Biochemist: How does a binder grip a surface where exposed tyrosines and methionines lie among acidic side chains? It has to cover the greasy patches without stranding the charges. Our target is a bacterial dihydroanticapsin dehydrogenase, and the design is a 90-residue minibinder.

Target: MKRLKEKVALVTGAASGIGYATAVSMWKEGAKIIALDVNESELGKLKTSLSDRITAICCDVGKSEQVASAVNAGVMEYEGLHIICNCAGIAKAEPFLEMTNENWERTVAVNMSSVYYVCQSGIPYMKQSGGGSIINCGSIASVVAETDLAAYCASKAGVLALTKVIAIEHAKDKIRANCICPGMTDTPMAEPYYEAYGGKAAYMEEITDWQPLGLGRPEQIASIAVFLASEDSGMMTGSAVMADGGFTAM

Starting binder: GRRRSLLRRMGPSRRARHRVHAVLMANPYSDHNPEDNVNDPNLTPEERARRLARRRERLRRLLRRILAGVPDDDFDAWFNRVADAIQAAQ

Backbone model:
């Protein structure tokens, strides 16, 4: 059953992690995909893997002019825009008093300003297409704090705030906007970190101390994004959707 | 649990172990900051080695602080194992 048939979905951070899983999951539901990422090689692999109904555009979402160009090019390819998934994000841990302005500015640009850039460019096209759904990738850091992650937490809290503003301002345009807040999620890059715990089994056990359902998978987050993109979530706008295995419930 | 983590066996608190996890997961391989990008294809081997060394030292400093209560020998053995695994994955 194709829940997103004939919809055009723009996905940032599409070359890895949650963004990759989201692009693949929406493509499997029949969507045409505009995939944005800075990693041209990994974007190429995604493009080849899906082969049709995907256009891959190398784009640094922290740069507003690159975003405007990429959104326009992708929309011209498929002559519409119905879904935006803002999944791009970075983090670099630094104690607050040792944080550099460069880390602060780059984290804010990629995690938060990018949502503003993509939505500002994309919403006019979504209106012309009869409305749609914006899904922003927040974090448990959108609602709770972590030491050594000031720029990340500030940026992810800002994403939730932007989601709410977009939701109430553009409801009249038949555009919904929601923020998924994942907890600790398994990525292909996690294997070296298992050594800190003495192996994967020990790592998986350790995570349950903080996140009762254990380590999440990107596909579980992507499944929520598909739901939020579909008509089944028609009463949801401006929501923080916790997908954190119980982390913030404690 | 059935398999106690190496980190847990060194004695740090649950809070300290959580902070270690946050630091490790927030140290991205694909950081958009050019001076932290060890995978830039234009780097000479010497430039790559300097960036790897800088990243390793930053990580050591962060983790030493979080694990301040762990004896130096235990910390060094643990840290070198973790840092070597991270570097080998590059």
């Amino acid at each position: 059953m194709k829940r997103l048939k004939e919809k055009v979905a723009l996905v940032t951070g599409a070359a890895s992690g949650i963004g990759y899983a989201t692009a693949v999951s929406m493509w499997k539901e029949g969507a045409k995909i505009i995939a944005l990422d800075v990693n041209e090689s990994e974007l190429g692999k995604l493009k080849t893997s899906l082969s049709d109904r995907i256009t891959a555009i190398c784009c640094d979402v922290g740069k507003s002019e690159q975003v405007a160009s990429a959104v326009n090019a992708g929309v011209m390819e498929y002559e519409g825009l119905h879904i935006i998934c803002n999944c791009a994000g970075i983090a670099k841990a630094e104690p607050f008093l040792e944080m550099t302005n460069e880390n602060w500015e780059r984290t804010v640009a990629v995690n938060m300003s990018s949502v503003y850039y993509v939505c500002q460019s994309g919403i006019p096209y979504m209106k012309q297409s009869g409305g749609g759904s914006i899904i922003n990738c927040g974090s448990i850091a959108s609602v709770v704090a972590e030491t050594d992650l000031a720029a990340y937490c500030a940026s992810k809290a800002g994403v939730l705030a932007l989601t709410k503003v977009i939701a109430i301002e553009h409801a009249k345009d038949k555009i919904r906007a929601n923020c998924i807040c994942p907890g600790m999620t398994d990525t292909p890059m996690a294997e070296p970190y298992y050594e800190a715990y003495g192996g994967k089994a020990a790592y998986m056990e350790e995570i349950t101390d903080w996140q009762p359902l254990g380590l999440g998978r990107p596909e579980q987050i992507a499944s929520i994004a598909v739901f939020l993109a579909s008509e089944d979530s028609g009463m949801m706008t401006g929501s923080a959707v916790m997908a954190d295995g119980g982390f913030t419930a404690m | 649990g059935r398999r106690r983590s190496l980190l847990r066996r060194m004695g740090p608190s649950r809070r300290a172990r959580h902070r270690v996890h946050a630091v490790l997961m927030a140290n991205p391989y694909s950081d958009h900051n050019p001076e932290d990008n060890v995978n830039d294809p234009n780097l000479t081997p010497e430039e790559r080695a300097r960036r790897l060394a800088r990243r390793r030292e930053r990580l050591r400093r962060l983790l030493r602080r979080i694990l301040a209560g762990v004896p130096d020998d235990d910390f060094d053995a643990w840290f070198n194992r973790v840092a070597d695994a991270i570097q080998a994955a590059q």

Structural biologist: None of these binders has been made or assayed, so all structures and outcomes are predictions. Residues we mention from 90 upward belong to the target, and lower numbers to the binder.

Biochemist: What does H18->R + H32->A do?

Structural biologist: It scores above the start and becomes the baseline. In helix 2, R18 keeps histidine's contacts with target W210 and F247 and adds a salt bridge to E146. In the following loop, A32 gives up histidine's side-chain contacts with R106 and rests against I90. Either replacement could be responsible.

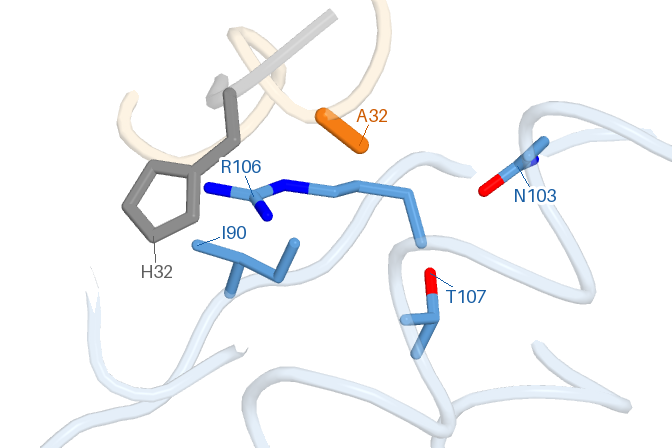
H32->A near target I90 and R106, with the old side chain overlaid in gray, the new one orange and the target blue. Only one of the repeated predictions is pictured each time, with dashes for its possible hydrogen bonds; some don't hold up in repeat predictions, and the text doesn't count them.

Biochemist: And N33->F, in that loop?

Structural biologist: It is predicted to be neutral, so the baseline stays. Asparagine only grazes K92, whereas phenylalanine lies across I90, A91, K92, N103 and R106. Packing lost at binder L6, R8 and M25 may offset that.

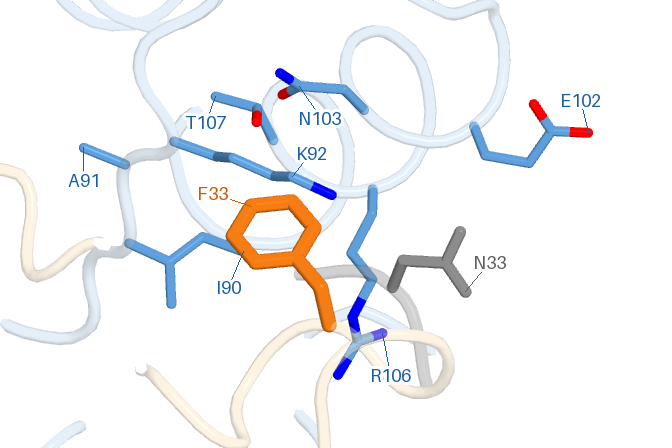
N33->F among target I90, K92, N103 and R106.

Biochemist: What about Y29->Q?

Structural biologist: The modelled interaction gets weaker. This loop tyrosine covers I90, A91 and M189, and its backbone hydrogen-bonds to A91. Glutamine makes no lasting contact, suggesting that the ring holds the loop on this nonpolar patch.

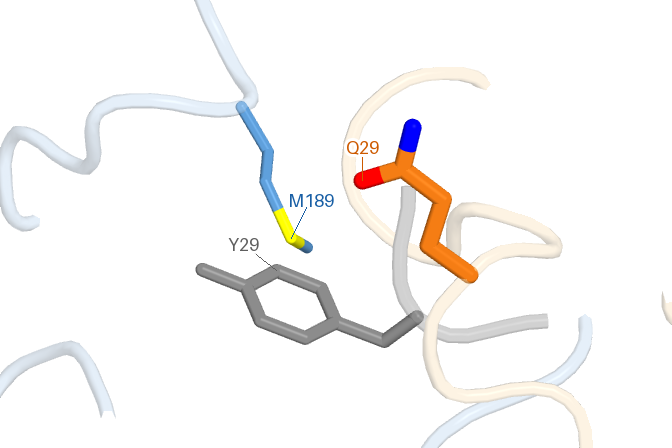
Y29->Q overlaid near target M189.

Biochemist: How does N27->F + P28->L fare?

Structural biologist: It scores level with the baseline and is not kept. At the end of helix 2, F27 still touches Y193 but loses the hydrogen bond. L28 adds A190 to proline's contacts with M189 and Y193, while binder M25 loses some packing. The extra hydrophobic bulk brings no apparent net gain.

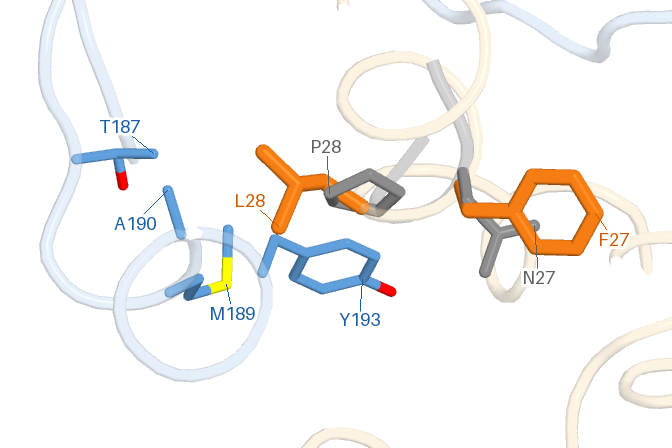
N27->F + P28->L beside target M189, A190 and Y193.

Biochemist: And M25->L, in helix 2?

Structural biologist: That is expected to reduce affinity. Methionine reaches Y193, Y194 and Y203, while leucine touches M184 and keeps only Y193. Binder N27 also lets go of Y193. A flexible, unbranched chain probably fits these tyrosines better.

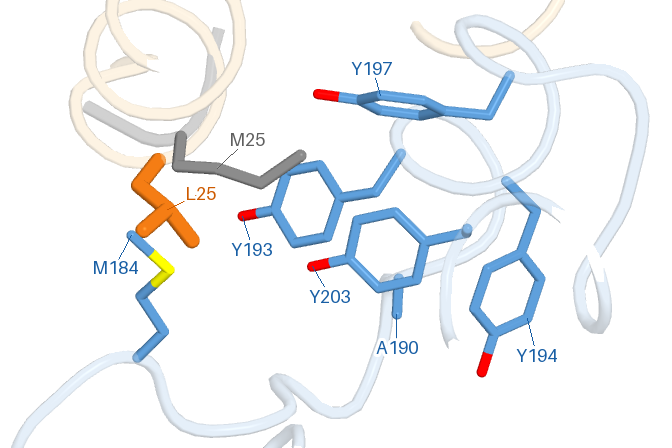
M25->L among target M184, Y193, Y194 and Y203.

Biochemist: What happens with M25->S + I66->K?

Structural biologist: The variant scores far below the baseline, and no reliable bound arrangement emerges. Serine may be too small and polar for the tyrosine cluster. However, I66 in helix 3, which only brushes D148, changes too, so the cause is uncertain.

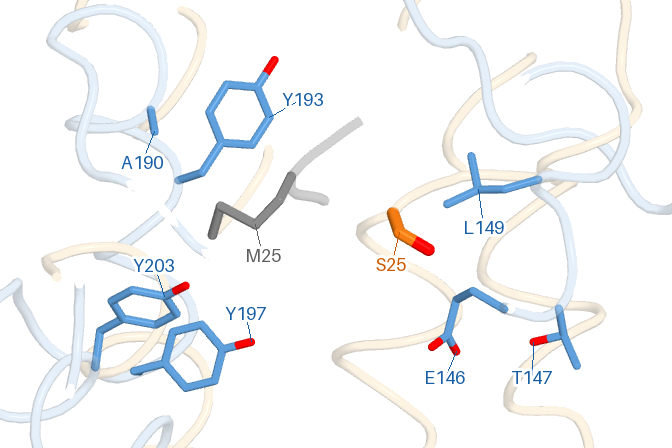
M25->S, laid onto the baseline pose, near target Y193, Y197 and Y203.

Biochemist: What does N27->D give?

Structural biologist: The predicted effect is positive, making this the baseline. Aspartate retains asparagine's packing and hydrogen bond with Y193, and a carboxylate may accept that bond more strongly. Elsewhere, binder R55 gains a hydrogen bond to Y193 and R14 a salt bridge to D209, so the benefit could be partly indirect.

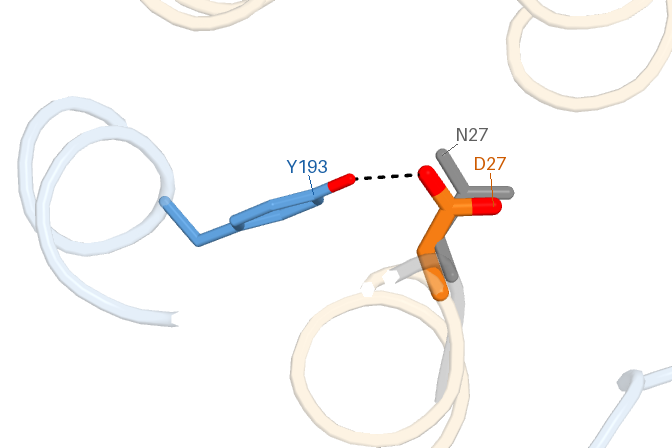
N27->D beside target Y193.

Biochemist: And R19->N, also in helix 2?

Structural biologist: Predicted binding is about unchanged, and R19 stays. Its salt bridge to D148 gives way to a hydrogen bond, plus contact with T147, apparently an even trade.

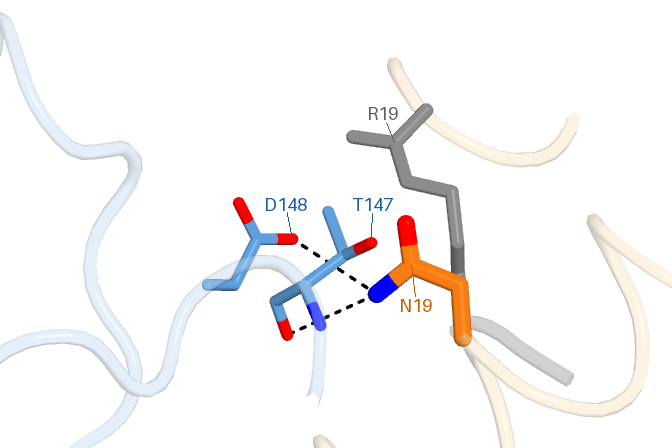
R19->N next to target T147 and D148.

Biochemist: How about N33->F + E35->Q?

Structural biologist: This pair is expected to enhance affinity and joins the baseline. Where N33 only skims R106, the ring again spans I90, A91, K92, N103 and R106. In the same loop, E35 has no steady partner, and Q35 scarcely reaches E102. Removing a negative charge near that glutamate might help. Since N33->F alone is neutral on an earlier baseline, the gain could reflect Q35, the combination or the changed background.

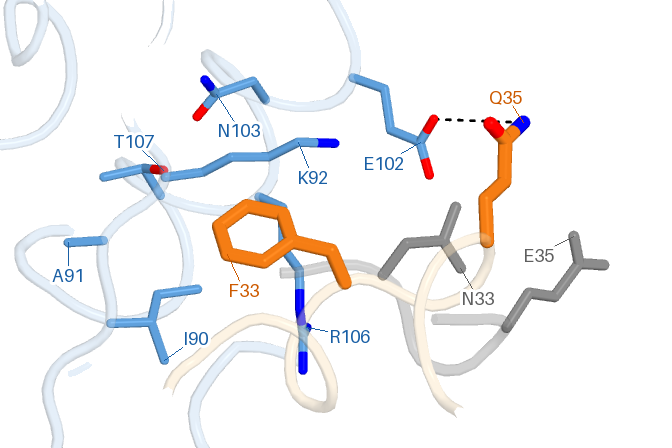
N33->F + E35->Q near target I90, K92, E102 and R106.

Biochemist: What comes of A32->G + P34->W?

Structural biologist: It is predicted to be strongly deleterious. Tryptophan reaches K92 and N103, where proline has no stable contact, but glycine loses alanine's packing on I90 and backbone hydrogen bond to R106. Adding glycine while removing proline may loosen the loop.

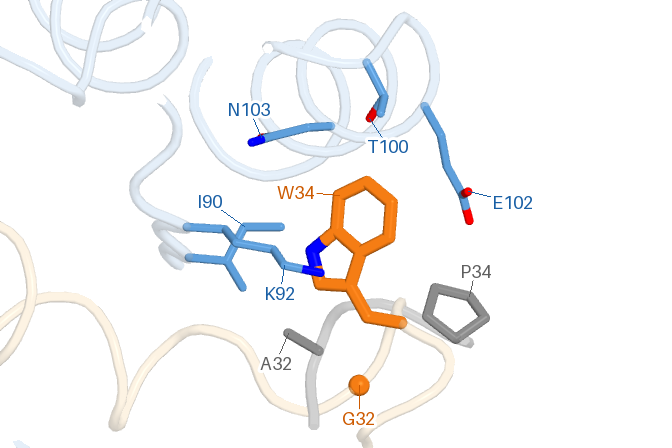
A32->G + P34->W near target I90, K92 and N103.

Biochemist: And S5->Y, just before helix 1?

Structural biologist: The predicted effect is negative. Serine sits against Y197 and hydrogen-bonds to E206, while tyrosine hardly meets Y197. The backbone bond from binder L6 to Y197 also goes, as though the larger ring displaces the segment.

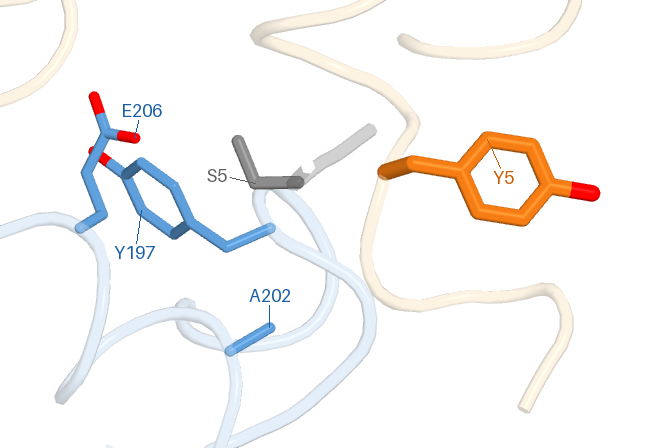
S5->Y near target Y197, A202 and E206.

Biochemist: What about R14->L + A89->W?

Structural biologist: The modelled interaction gets much weaker. In helix 2, L14 exchanges arginine's hydrogen bond to the D209 backbone for packing on D209 and W210. In helix 4, W89 adds M189 to alanine's contact with P192. Binder L7 loses its backbone bond to A196. Lost hydrogen bonds may outweigh the new packing, but neither replacement can be singled out.

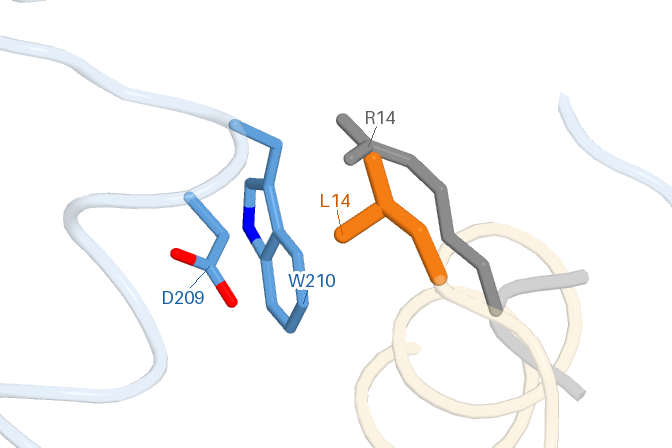
R14->L beside target D209 and W210.

Biochemist: How does R8->E + R58->H compare?

Structural biologist: It scores below the baseline. R8 in helix 1 forms salt bridges with E206 and D209, whereas E8 puts a like charge beside E206. In helix 3, H58 keeps the hydrogen bond to the A93 backbone but loses the salt bridge to E94. Both changes plausibly worsen the charge match.

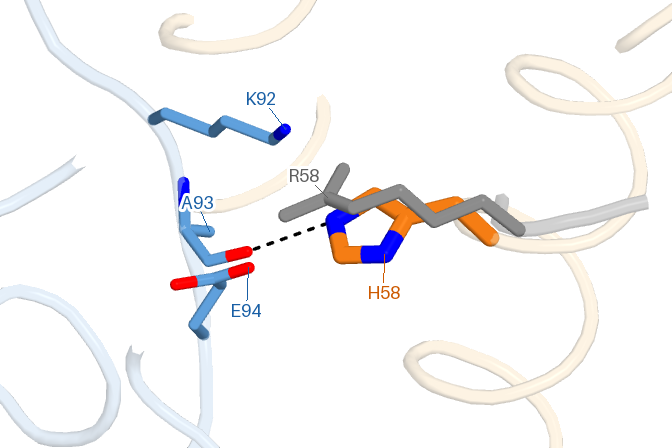
R58->H beside target K92, A93 and E94.

Biochemist: And R2->V + V82->I?

Structural biologist: The predicted effect is negligible, and neither is kept. Near the N-terminus, V2 gives up a salt bridge to D209. In helix 4, isoleucine touches A196 just as valine does. Both positions may be tolerant, or their effects may cancel.

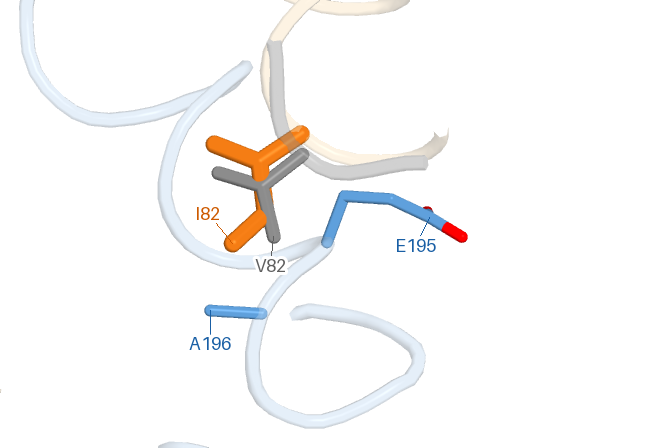
V82->I next to target E195 and A196.

Biochemist: What does R8->Y + R19->N do?

Structural biologist: It scores about even, leaving the baseline in place. Y8 loses both salt bridges, and N19 again hydrogen-bonds to D148 in place of an ion pair. So R8 looks replaceable, and the decline with R8->E + R58->H more likely reflects repulsion or the change at 58.

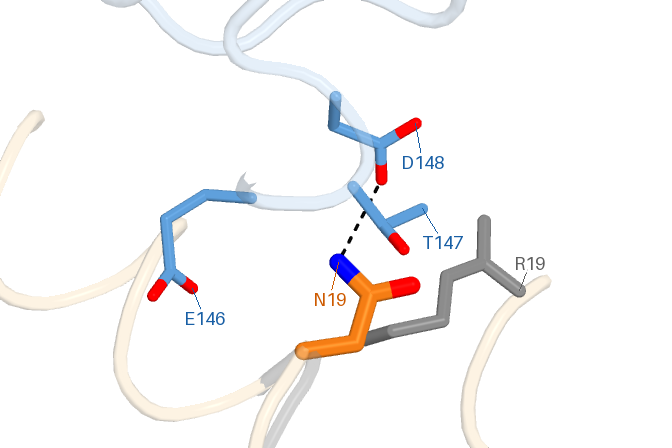
R19->N near target E146, T147 and D148.

Biochemist: And H21->M + F33->M?

Structural biologist: That variant is predicted to be deleterious. In helix 2, M21 keeps contact with M184, Y203 and W210 and adds I207, but lacks histidine's hydrogen bond to Y203. M33 leaves the I90 to K92 stretch, touching only E102 and R106. Either loss could matter.

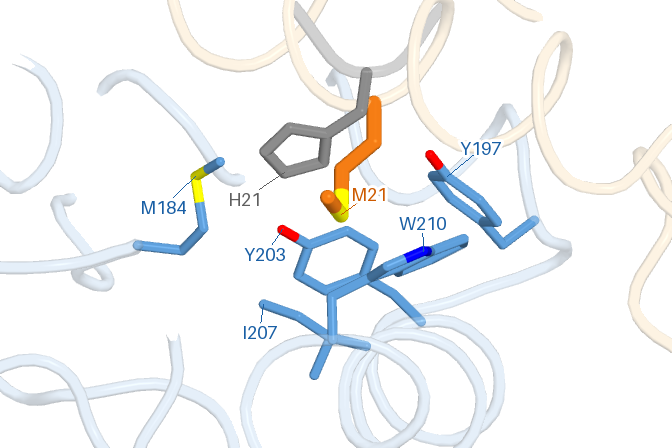
H21->M among target M184, Y203, I207 and W210.

Biochemist: Which design comes out best overall?

Structural biologist: The one carrying H18->R + N27->D + H32->A + N33->F + E35->Q. It scores far above the start, with a confidently predicted interface.

Its sequence: GRRRSLLRRMGPSRRARRRVHAVLMADPYSDAFPQDNVNDPNLTPEERARRLARRRERLRRLLRRILAGVPDDDFDAWFNRVADAIQAAQ

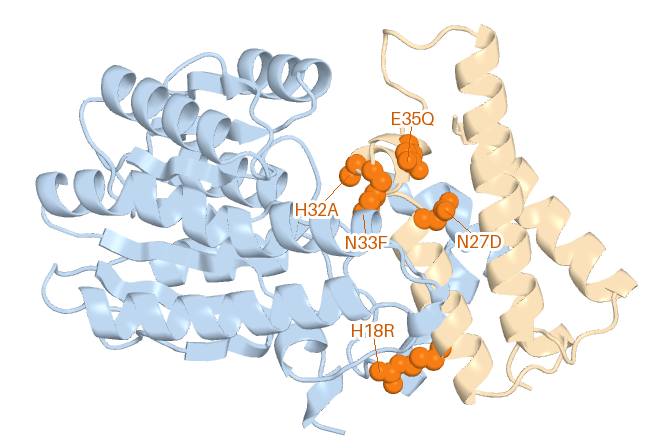
The final complex, with the target pale blue, the binder pale orange and the changed side chains as orange spheres.

Biochemist: So what does this target want from a binder?

Structural biologist: The predictions favor aromatic rings at binder 29 and, alongside Q35, at 33, covering the target around I90 and A91. They favor aspartate at 27 to hydrogen-bond with Y193, and a small polar side chain at 5. Methionine is preferred at 25, although it has no steady contact in the final model. Paired replacements give less certain support to histidine at 21 facing Y203, and to arginines at 14, 18 and 58 facing D209, E146 and E94.

They argue against an acid beside E206, a bulky ring at 5, and glycine at 32 combined with tryptophan at 34. Extra hydrophobic contact alone is no reliable route to better predicted binding, especially when it costs existing hydrogen bonds.